A binder for this site on the chi subunit of DNA polymerase III from Gilvimarinus has to satisfy two kinds of chemistry at once. Aromatic and aliphatic side chains from helix and strand offer a surface that gains from being shielded from water. Among them lie arginine, lysine and glutamine, whose polar ends need either water or a suitable partner. The binder here is a nanobody of 115 residues.

The target sequence: MTRIDFYVLKTASSEAERWQFAARVIEKAIKQKHQLLITLDTEAQCDALEETLLALKPESFLPFRRTEEQNLQQPIVISCGEDCAQQHDLLINLSRTLPAFFSRFQRVIEVVVQQQDVLEYTREHWAFLKERGYPIHHHPL

The starting nanobody: QLQLVESGGGLVQAGGSMRLSCAASRNIENMEVGWHRQAPGKQRELVAKIDLFEYTYADSVKGRFTISRDNTKNTVYLQMNSLKVEDTAVYYCAAGKSARTPDYWGQGTQVTVSS

The predicted pose of the binder on its target:
Amino acid sequence: MTRIDFYVLKTASSEAERWQFAARVIEKAIKQKHQLLITLDTEAQCDALEETLLALKPESFLPFRRTEEQNLQQPIVISCGEDCAQQHDLLINLSRTLPAFFSRFQRVIEVVVQQQDVLEYTREHWAFLKERGYPIHHHPL
Amino acid sequence: QLQLVESGGGLVQAGGSMRLSCAASRNIENMEVGWHRQAPGKQRELVAKIDLFEYTYADSVKGRFTISRDNTKNTVYLQMNSLKVEDTAVYYCAAGKSARTPDYWGQGTQVTVSS
């Protein structure tokens, strides 16, 4: 059954801080040989996350792709669409919608900051997952 | 039913630190939890609370007090640093299912800050 992890940044309240934390999670997961799908709401958010990942690049090579690069097999897929990335084992959901295909992944990660809209929709995701009996791990940081 | 028992209160000098603990009789992971206080002759006021992912502090304690919880021990903590005489009060642990008002209260623990 898919494992769910909520990382809650107790003092961070900005998108930039959210992307920085997500980028560190991505880097760690890639070093552990995982393949990731990252879901966001908008192309602007995807661009911001990519810029954040590129800022980490001097010390590690983080190969990633957008959905439109269909003929490339990369360990990191960043999407603001319906790409389910069927070969990938970790989902990092940063979008206001929990993707319907989340249960195909071994693990789903949500990153929560003290921003009102993020608090609201991640609570909705938590309630949905809890009602269905998923194993939820809560990490206040 | 849920029982809440506070501990850790006492006498402390201004500028000092103190940690309050609240032991719950069962798992409270899915509850909204918090600390309130009542100074002599004053109304009970919210000090800090955890509402799932959201952390809230009274303006008078921001930067000095930290609320936390340990779900494996069913315990809620209030770390109080840089204590002031005006922090003198009875501190109550509280928990509930909703954000509006707590459904359960502890009996309280006295905190006295001397100058």

All structures and effects described here come from computed predictions of the interface, not from measurements. Numbering runs sequentially along each chain and follows no antibody scheme.

The starting nanobody meets the target mainly through CDR2, its second binding loop, using D51, L52, F53, E54 and Y55, with a further contact from N30 in CDR1. Each round makes a change to the working design, meaning the best design so far, and is judged against it.

Round 1 tries Y55I in CDR2. Carrying it, the binder is predicted to bind worse than the working design. The original tyrosine lies against target K10 and forms a backbone hydrogen bond with target Q114, whereas the isoleucine variant cannot be placed with confidence. A flat ring can rest along the carbon chain of a lysine, and a short, branched side chain may do this poorly. Y55 stays.

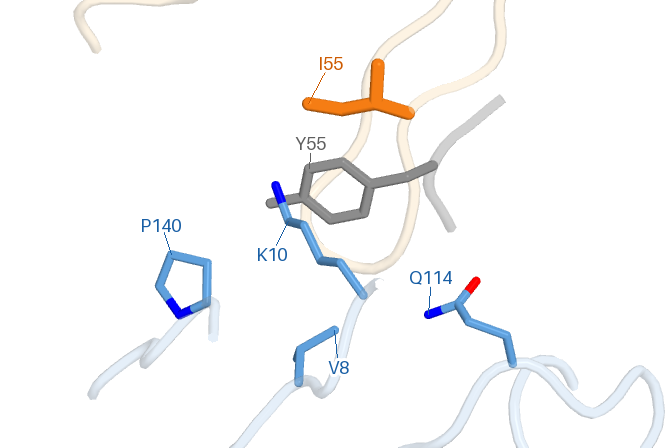
Y55I with target V8, K10, Q114 and P140, showing the old side chain in gray, the new one in orange and target residues in blue. Dashes in these pictures mark polar contacts in a single prediction; some don't hold up in repeat predictions, and the text doesn't count them.

Round 2 makes the CDR2 change L52W, which is predicted to make the nanobody bind the target worse. Leucine sits against R123 and W126 on a target helix. Tryptophan could in principle stack with either, but no reliable arrangement emerges for it. Its double ring may simply be too large for the space, and leucine is retained.

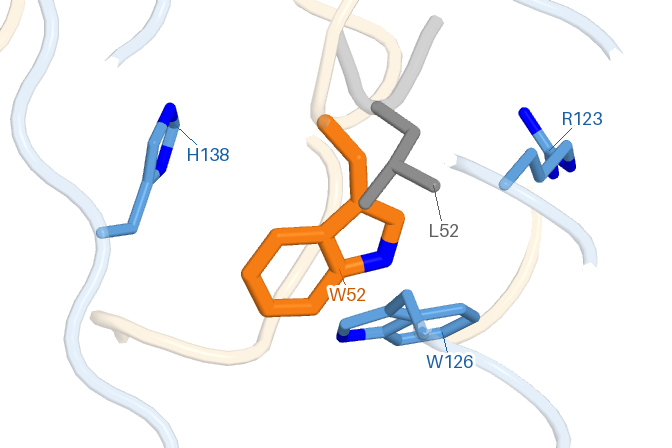
L52W beside target R123, W126 and H138.

Round 3 tests Y55E, and the computed result is much weaker binding. The tyrosine's contacts with target K10 and Q114 give way to an uncertain structure. Glutamate near lysine might suggest a salt bridge, but an exposed charge pair competes with water and probably cannot repay the loss of the ring. The change is dropped.

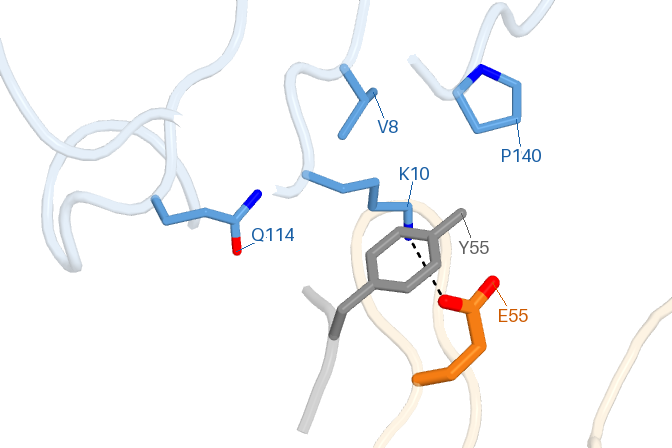
Y55E among target V8, K10, Q114 and P140.

Round 4 introduces F53W in CDR2. With it, the nanobody is expected to be a weaker binder than the working design. Phenylalanine nestles between F6, V8, V112 and H138 on the target's strands and T122 and W126 on its helix, with a backbone hydrogen bond to target Q114. The variant has no dependable placement. A pocket walled in this way plausibly leaves little room for a second ring, and F53 remains.

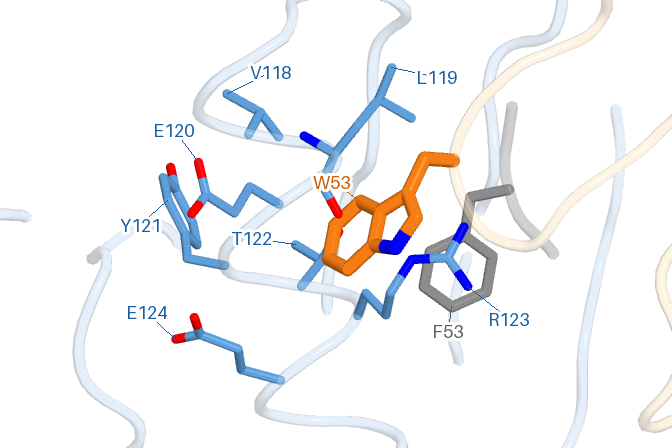
F53W laid onto the earlier design's pose, with target residues V118 through E124.

Round 5 brings E54S, also in CDR2. With serine present, the binder's hold on the target is predicted to loosen. Glutamate rests against target L119, a reminder that a charged side chain also has carbon atoms to pack with. Serine gives up both length and charge, and because the variant's position is uncertain, the two losses cannot be separated. E54 is kept.

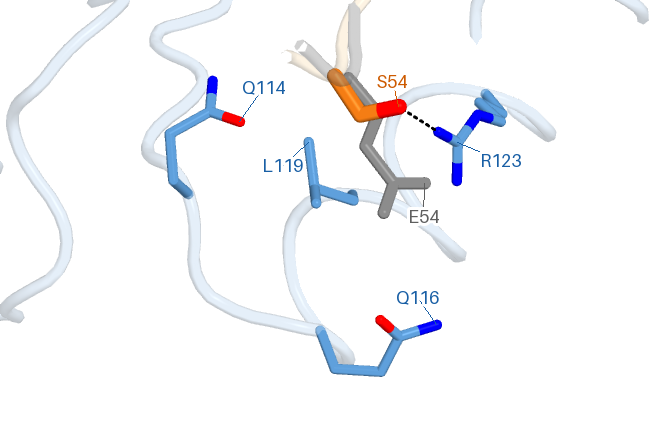
E54S near target Q114, Q116, L119 and R123.

Round 6 tests Y55W, which is predicted to strongly disfavor complex formation. Tyrosine engages target K10 and Q114, but the prediction cannot say where tryptophan settles. Aromatic character alone seems insufficient here, so the size and shape of the ring probably matter too. The working design is unchanged.

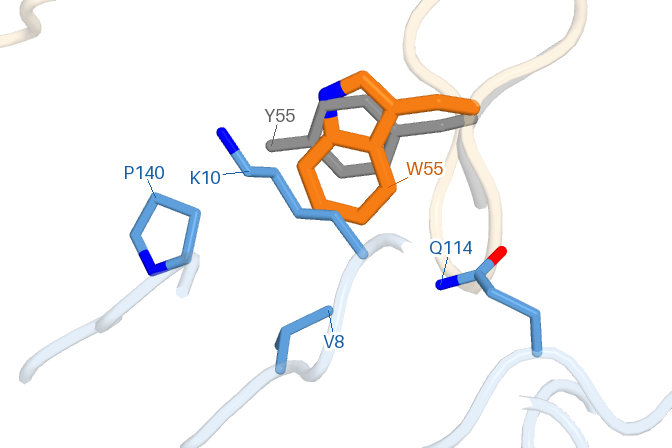
Y55W superimposed on the earlier design's pose, with target V8, K10, Q114 and P140.

Round 7 moves to CDR1 with N30Y. Carrying this change, the binder is modelled as binding worse than the working design. Asparagine leans on target W126, and the tyrosine variant yields no trustworthy geometry. A nearby tryptophan does not guarantee that a new ring can stack on it, and the added bulk may get in the way. The change is set aside.

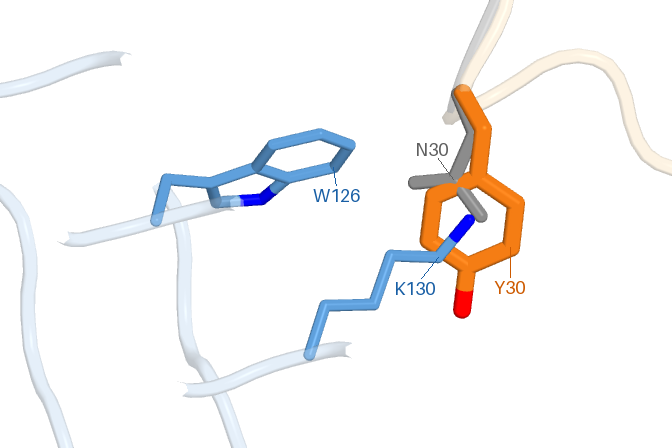
N30Y laid onto the earlier design's pose, beside target W126 and K130.

Round 8 tries E54F, which by prediction makes the nanobody bind the target worse. Glutamate's contact with target L119 might suggest that a hydrophobic residue would suit this spot, yet the phenylalanine variant finds no convincing fit. Taken with serine, this suggests a preference for a long, flexible, polar side chain. Glutamate stays.

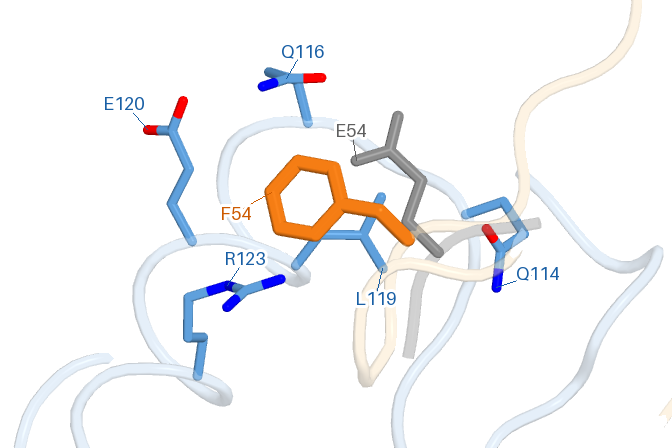
E54F with target Q114, Q116, L119, E120 and R123.

Round 9 reverses a charge in CDR2 with D51R, and the computed result is much tighter binding. Aspartate forms a salt bridge and a backbone hydrogen bond with target R123. Arginine loses both and lies against R123 instead, bringing two positive charges close together.

These contacts do not readily explain the gain. The flat guanidinium groups of two arginines can stack despite their charge, and the change might also free target R123 for other partners, but both ideas are inferences. The D51R variant becomes the working design.

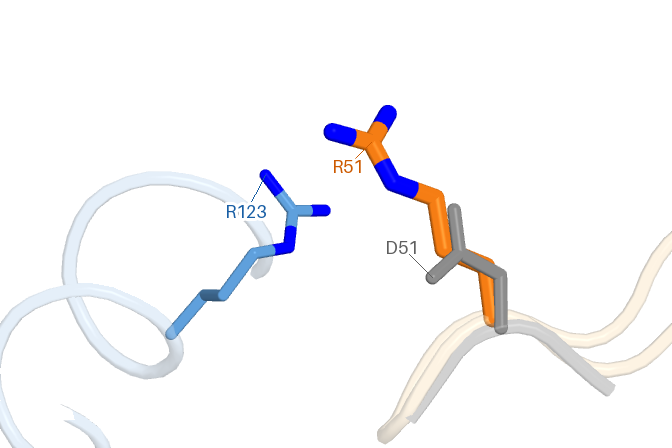
D51R next to target R123.

Round 10 adds Y55R. Carrying it, the nanobody is expected to be a far weaker binder than the working design. Tyrosine still contacts target K10 and Q114 in this background, while the arginine variant cannot be positioned reliably. Repulsion from the lysine may contribute, but glutamate also fares badly here, so loss of the tyrosine ring is the simpler shared explanation. The change is not kept.

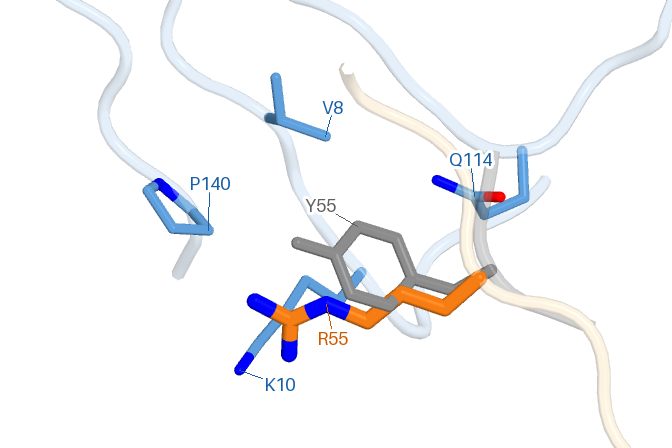
Y55R overlaid on the earlier design's pose, with target V8, K10, Q114 and P140.

Round 11 revisits E54S, now alongside the binder's R51. With this change in place, the binder's grip is predicted to loosen. In the working design, glutamate touches target L119, hydrogen bonds to Q116 and forms a salt bridge with R123. Serine keeps the L119 contact, loses Q116 and replaces the salt bridge with a hydrogen bond.

The effects spread along the binder's loop. L52 gains a backbone hydrogen bond to target R123 and F53 comes to touch the same residue, while Y55 loses its backbone bond to target Q114. The new contacts apparently do not make up for the lost ones, and E54 is retained.

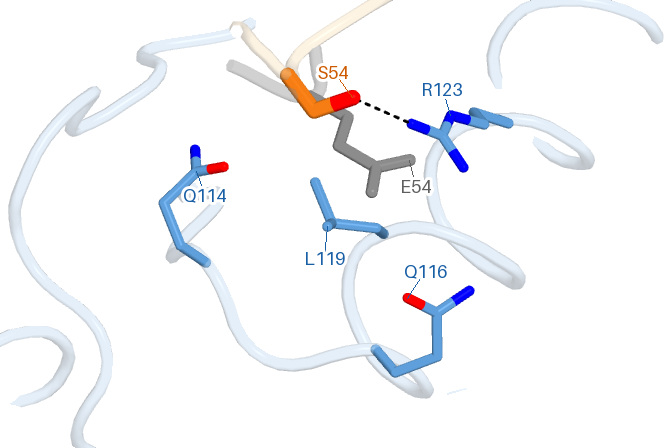
E54S and the surrounding target residues Q114, Q116, L119 and R123.

Round 12 tests F53Y, which the prediction finds strongly unfavorable to complex formation. Phenylalanine occupies the pocket that includes target F6, V8 and V112, but with one added hydroxyl there is no longer a credible bound structure. The hydroxyl may crowd the pocket, or it may have to shed water without finding a hydrogen bond partner inside. F53 stays.

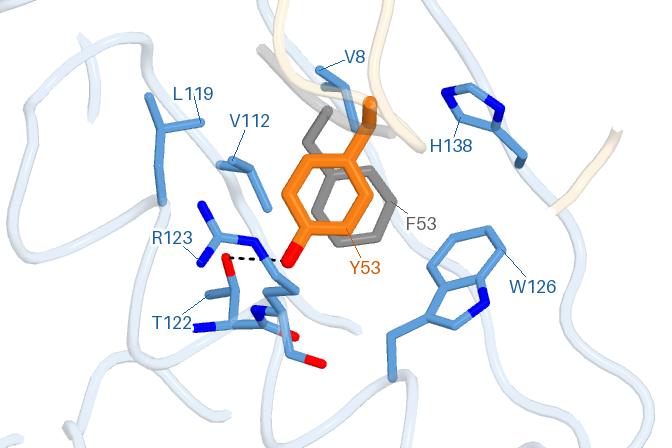
F53Y among target V8, V112, L119, T122, R123, W126 and H138.

Round 13 makes the change F53M. Carrying it, the binder is predicted to bind far worse than the working design. Methionine keeps the backbone bond to target Q114 and still reaches F6, V8, V112, T122 and W126. It loses target H138 and picks up R123, while the binder's L52 loses its own contact with R123. Similar neighbors need not mean an equally good fit, as a flexible chain probably fills this pocket less well than a rigid ring. Phenylalanine is kept.

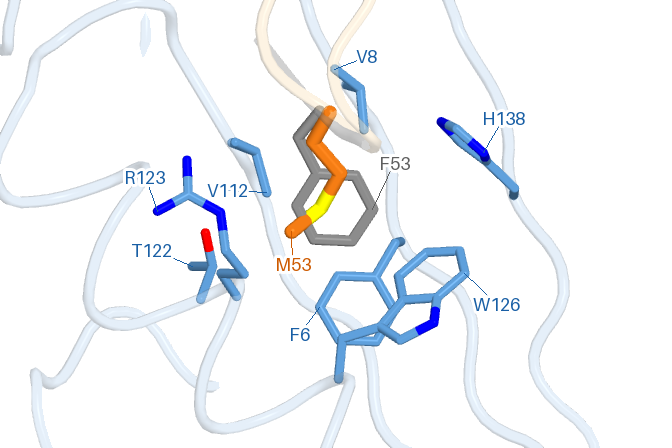
F53M with target F6, V8, V112, T122, R123, W126 and H138.

Round 14 introduces N30D in CDR1, which is predicted to make the nanobody bind the target better. In the working design, asparagine hydrogen bonds to target K130, whereas aspartate only grazes target W126. The direct contacts therefore do not account for the improvement. A small, negatively charged residue may benefit from the lysine's positive charge at a distance, although no salt bridge appears. D30 joins R51 in the working design.

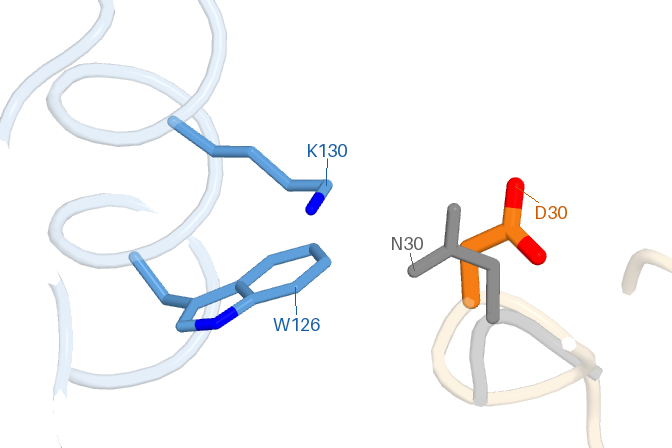
N30D beside target W126 and K130.

Round 15 removes a hydroxyl with Y55F, and the computed result is weaker binding. Phenylalanine preserves both the packing against target K10 and the backbone hydrogen bond with target Q114, leaving the loss unexplained by contacts. The hydroxyl might help by keeping the tip of the ring compatible with water. Y55 remains.

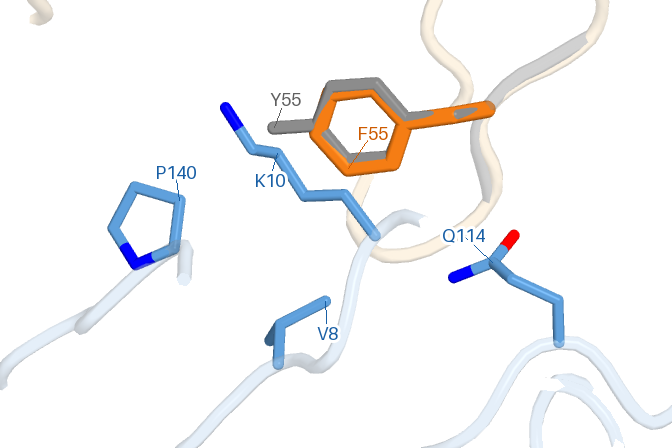
Y55F near target V8, K10, Q114 and P140.

Round 16 restores a starting residue with R51D. With it, the nanobody is expected to be a far weaker binder than the working design. The close approach of two arginines is replaced by the original salt bridge and backbone hydrogen bond to target R123. The preference for arginine thus holds with either asparagine or aspartate at binder position 30, and an attractive-looking salt bridge is a poor guide to the ranking here. R51 is kept.

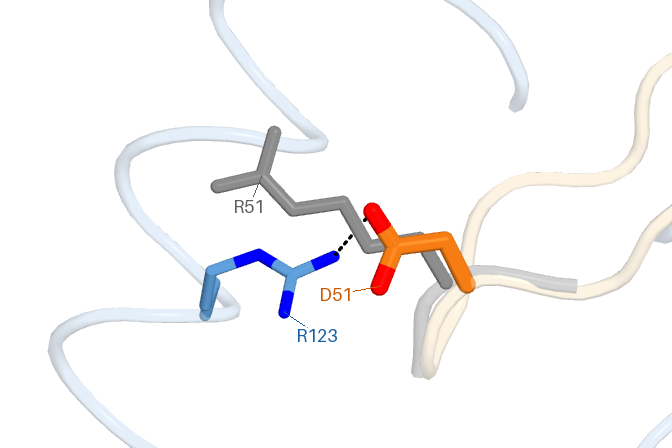
R51D next to target R123.

Round 17 tries F53Y with the binder's D30 now present, and it is predicted to strongly disfavor complex formation. Phenylalanine has the same pocket contacts and bond to target Q114 as before, and the tyrosine variant again lacks a reliable placement. The change in CDR1 seems to do nothing to accommodate a hydroxyl in this pocket. The working design stands.

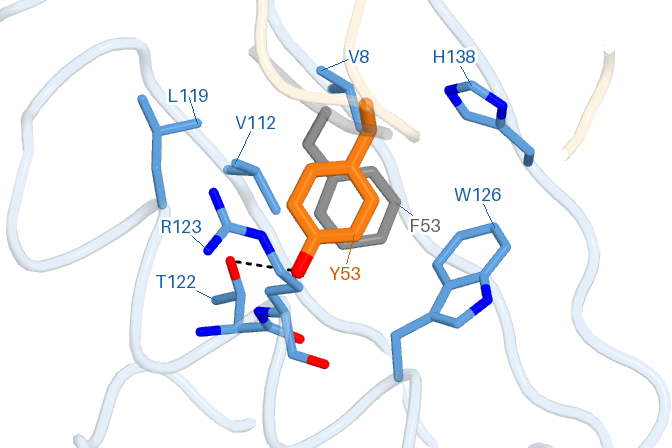
F53Y shown with target V8, V112, L119, T122, R123, W126 and H138.

Round 18 tests L52D. With aspartate there, the binder's hold is predicted to loosen greatly. Leucine lies against target R123 and W126, while the variant's contacts cannot be established. Aspartate could in theory pair with the arginine, but it removes the hydrophobic surface facing the tryptophan. Together with L52W, this points to a need for a medium-sized nonpolar side chain. Leucine stays.

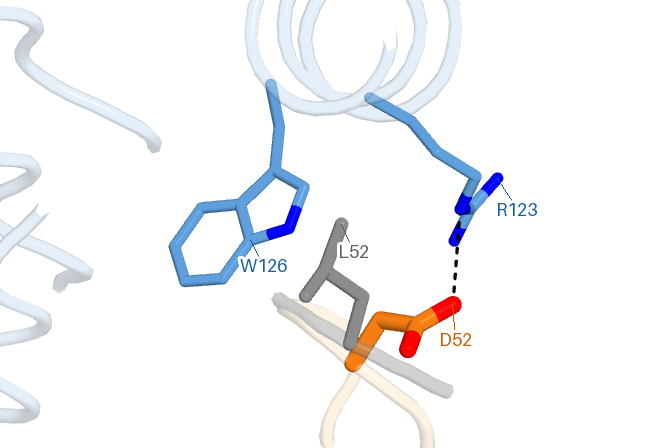
L52D beside target R123 and W126.

The best design overall carries N30D and D51R. It is predicted to bind far better than the starting nanobody, and its interface is modelled with moderate confidence.

Its sequence: QLQLVESGGGLVQAGGSMRLSCAASRNIEDMEVGWHRQAPGKQRELVAKIRLFEYTYADSVKGRFTISRDNTKNTVYLQMNSLKVEDTAVYYCAAGKSARTPDYWGQGTQVTVSS

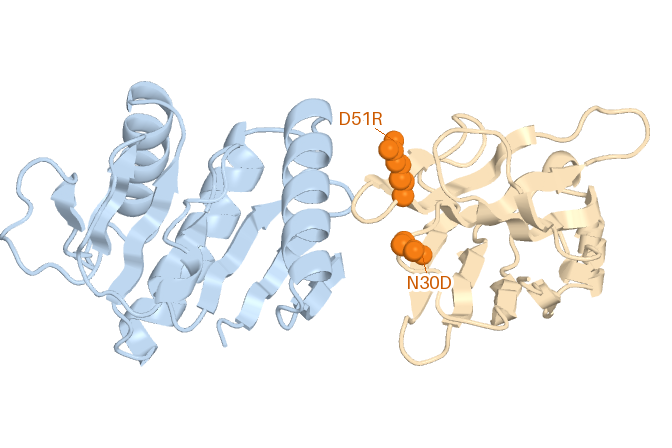
The whole final complex, with the target in pale blue, the binder in pale orange and the side chains that differ from the start as orange spheres.

For this target, the predictions favor a binder whose interface is carried by CDR2 positions 51 to 55. At the center they favor phenylalanine at 53, filling the pocket formed by target F6, V8, V112, T122, W126 and H138. Around it they favor leucine at 52 against target R123 and W126, glutamate at 54 along target L119, and tyrosine at 55 against target K10. Backbone hydrogen bonds tie binder positions 53 and 55 to target Q114. At binder position 51, arginine is strongly preferred to aspartate, despite the like charge of target R123. In CDR1, where the binder's E29 rests on target W126, a small acidic residue is favored at 30.

The predictions argue against extra bulk at binder positions 30 and 52, an acid at 51 or 52, and a larger, more polar or more flexible residue at 53. They also disfavor a short or aromatic side chain at 54 and every replacement tried for the tyrosine at 55. Within CDR2, they favor preserving the fit of each side chain over adding a negative charge simply because a target lysine or arginine is close by.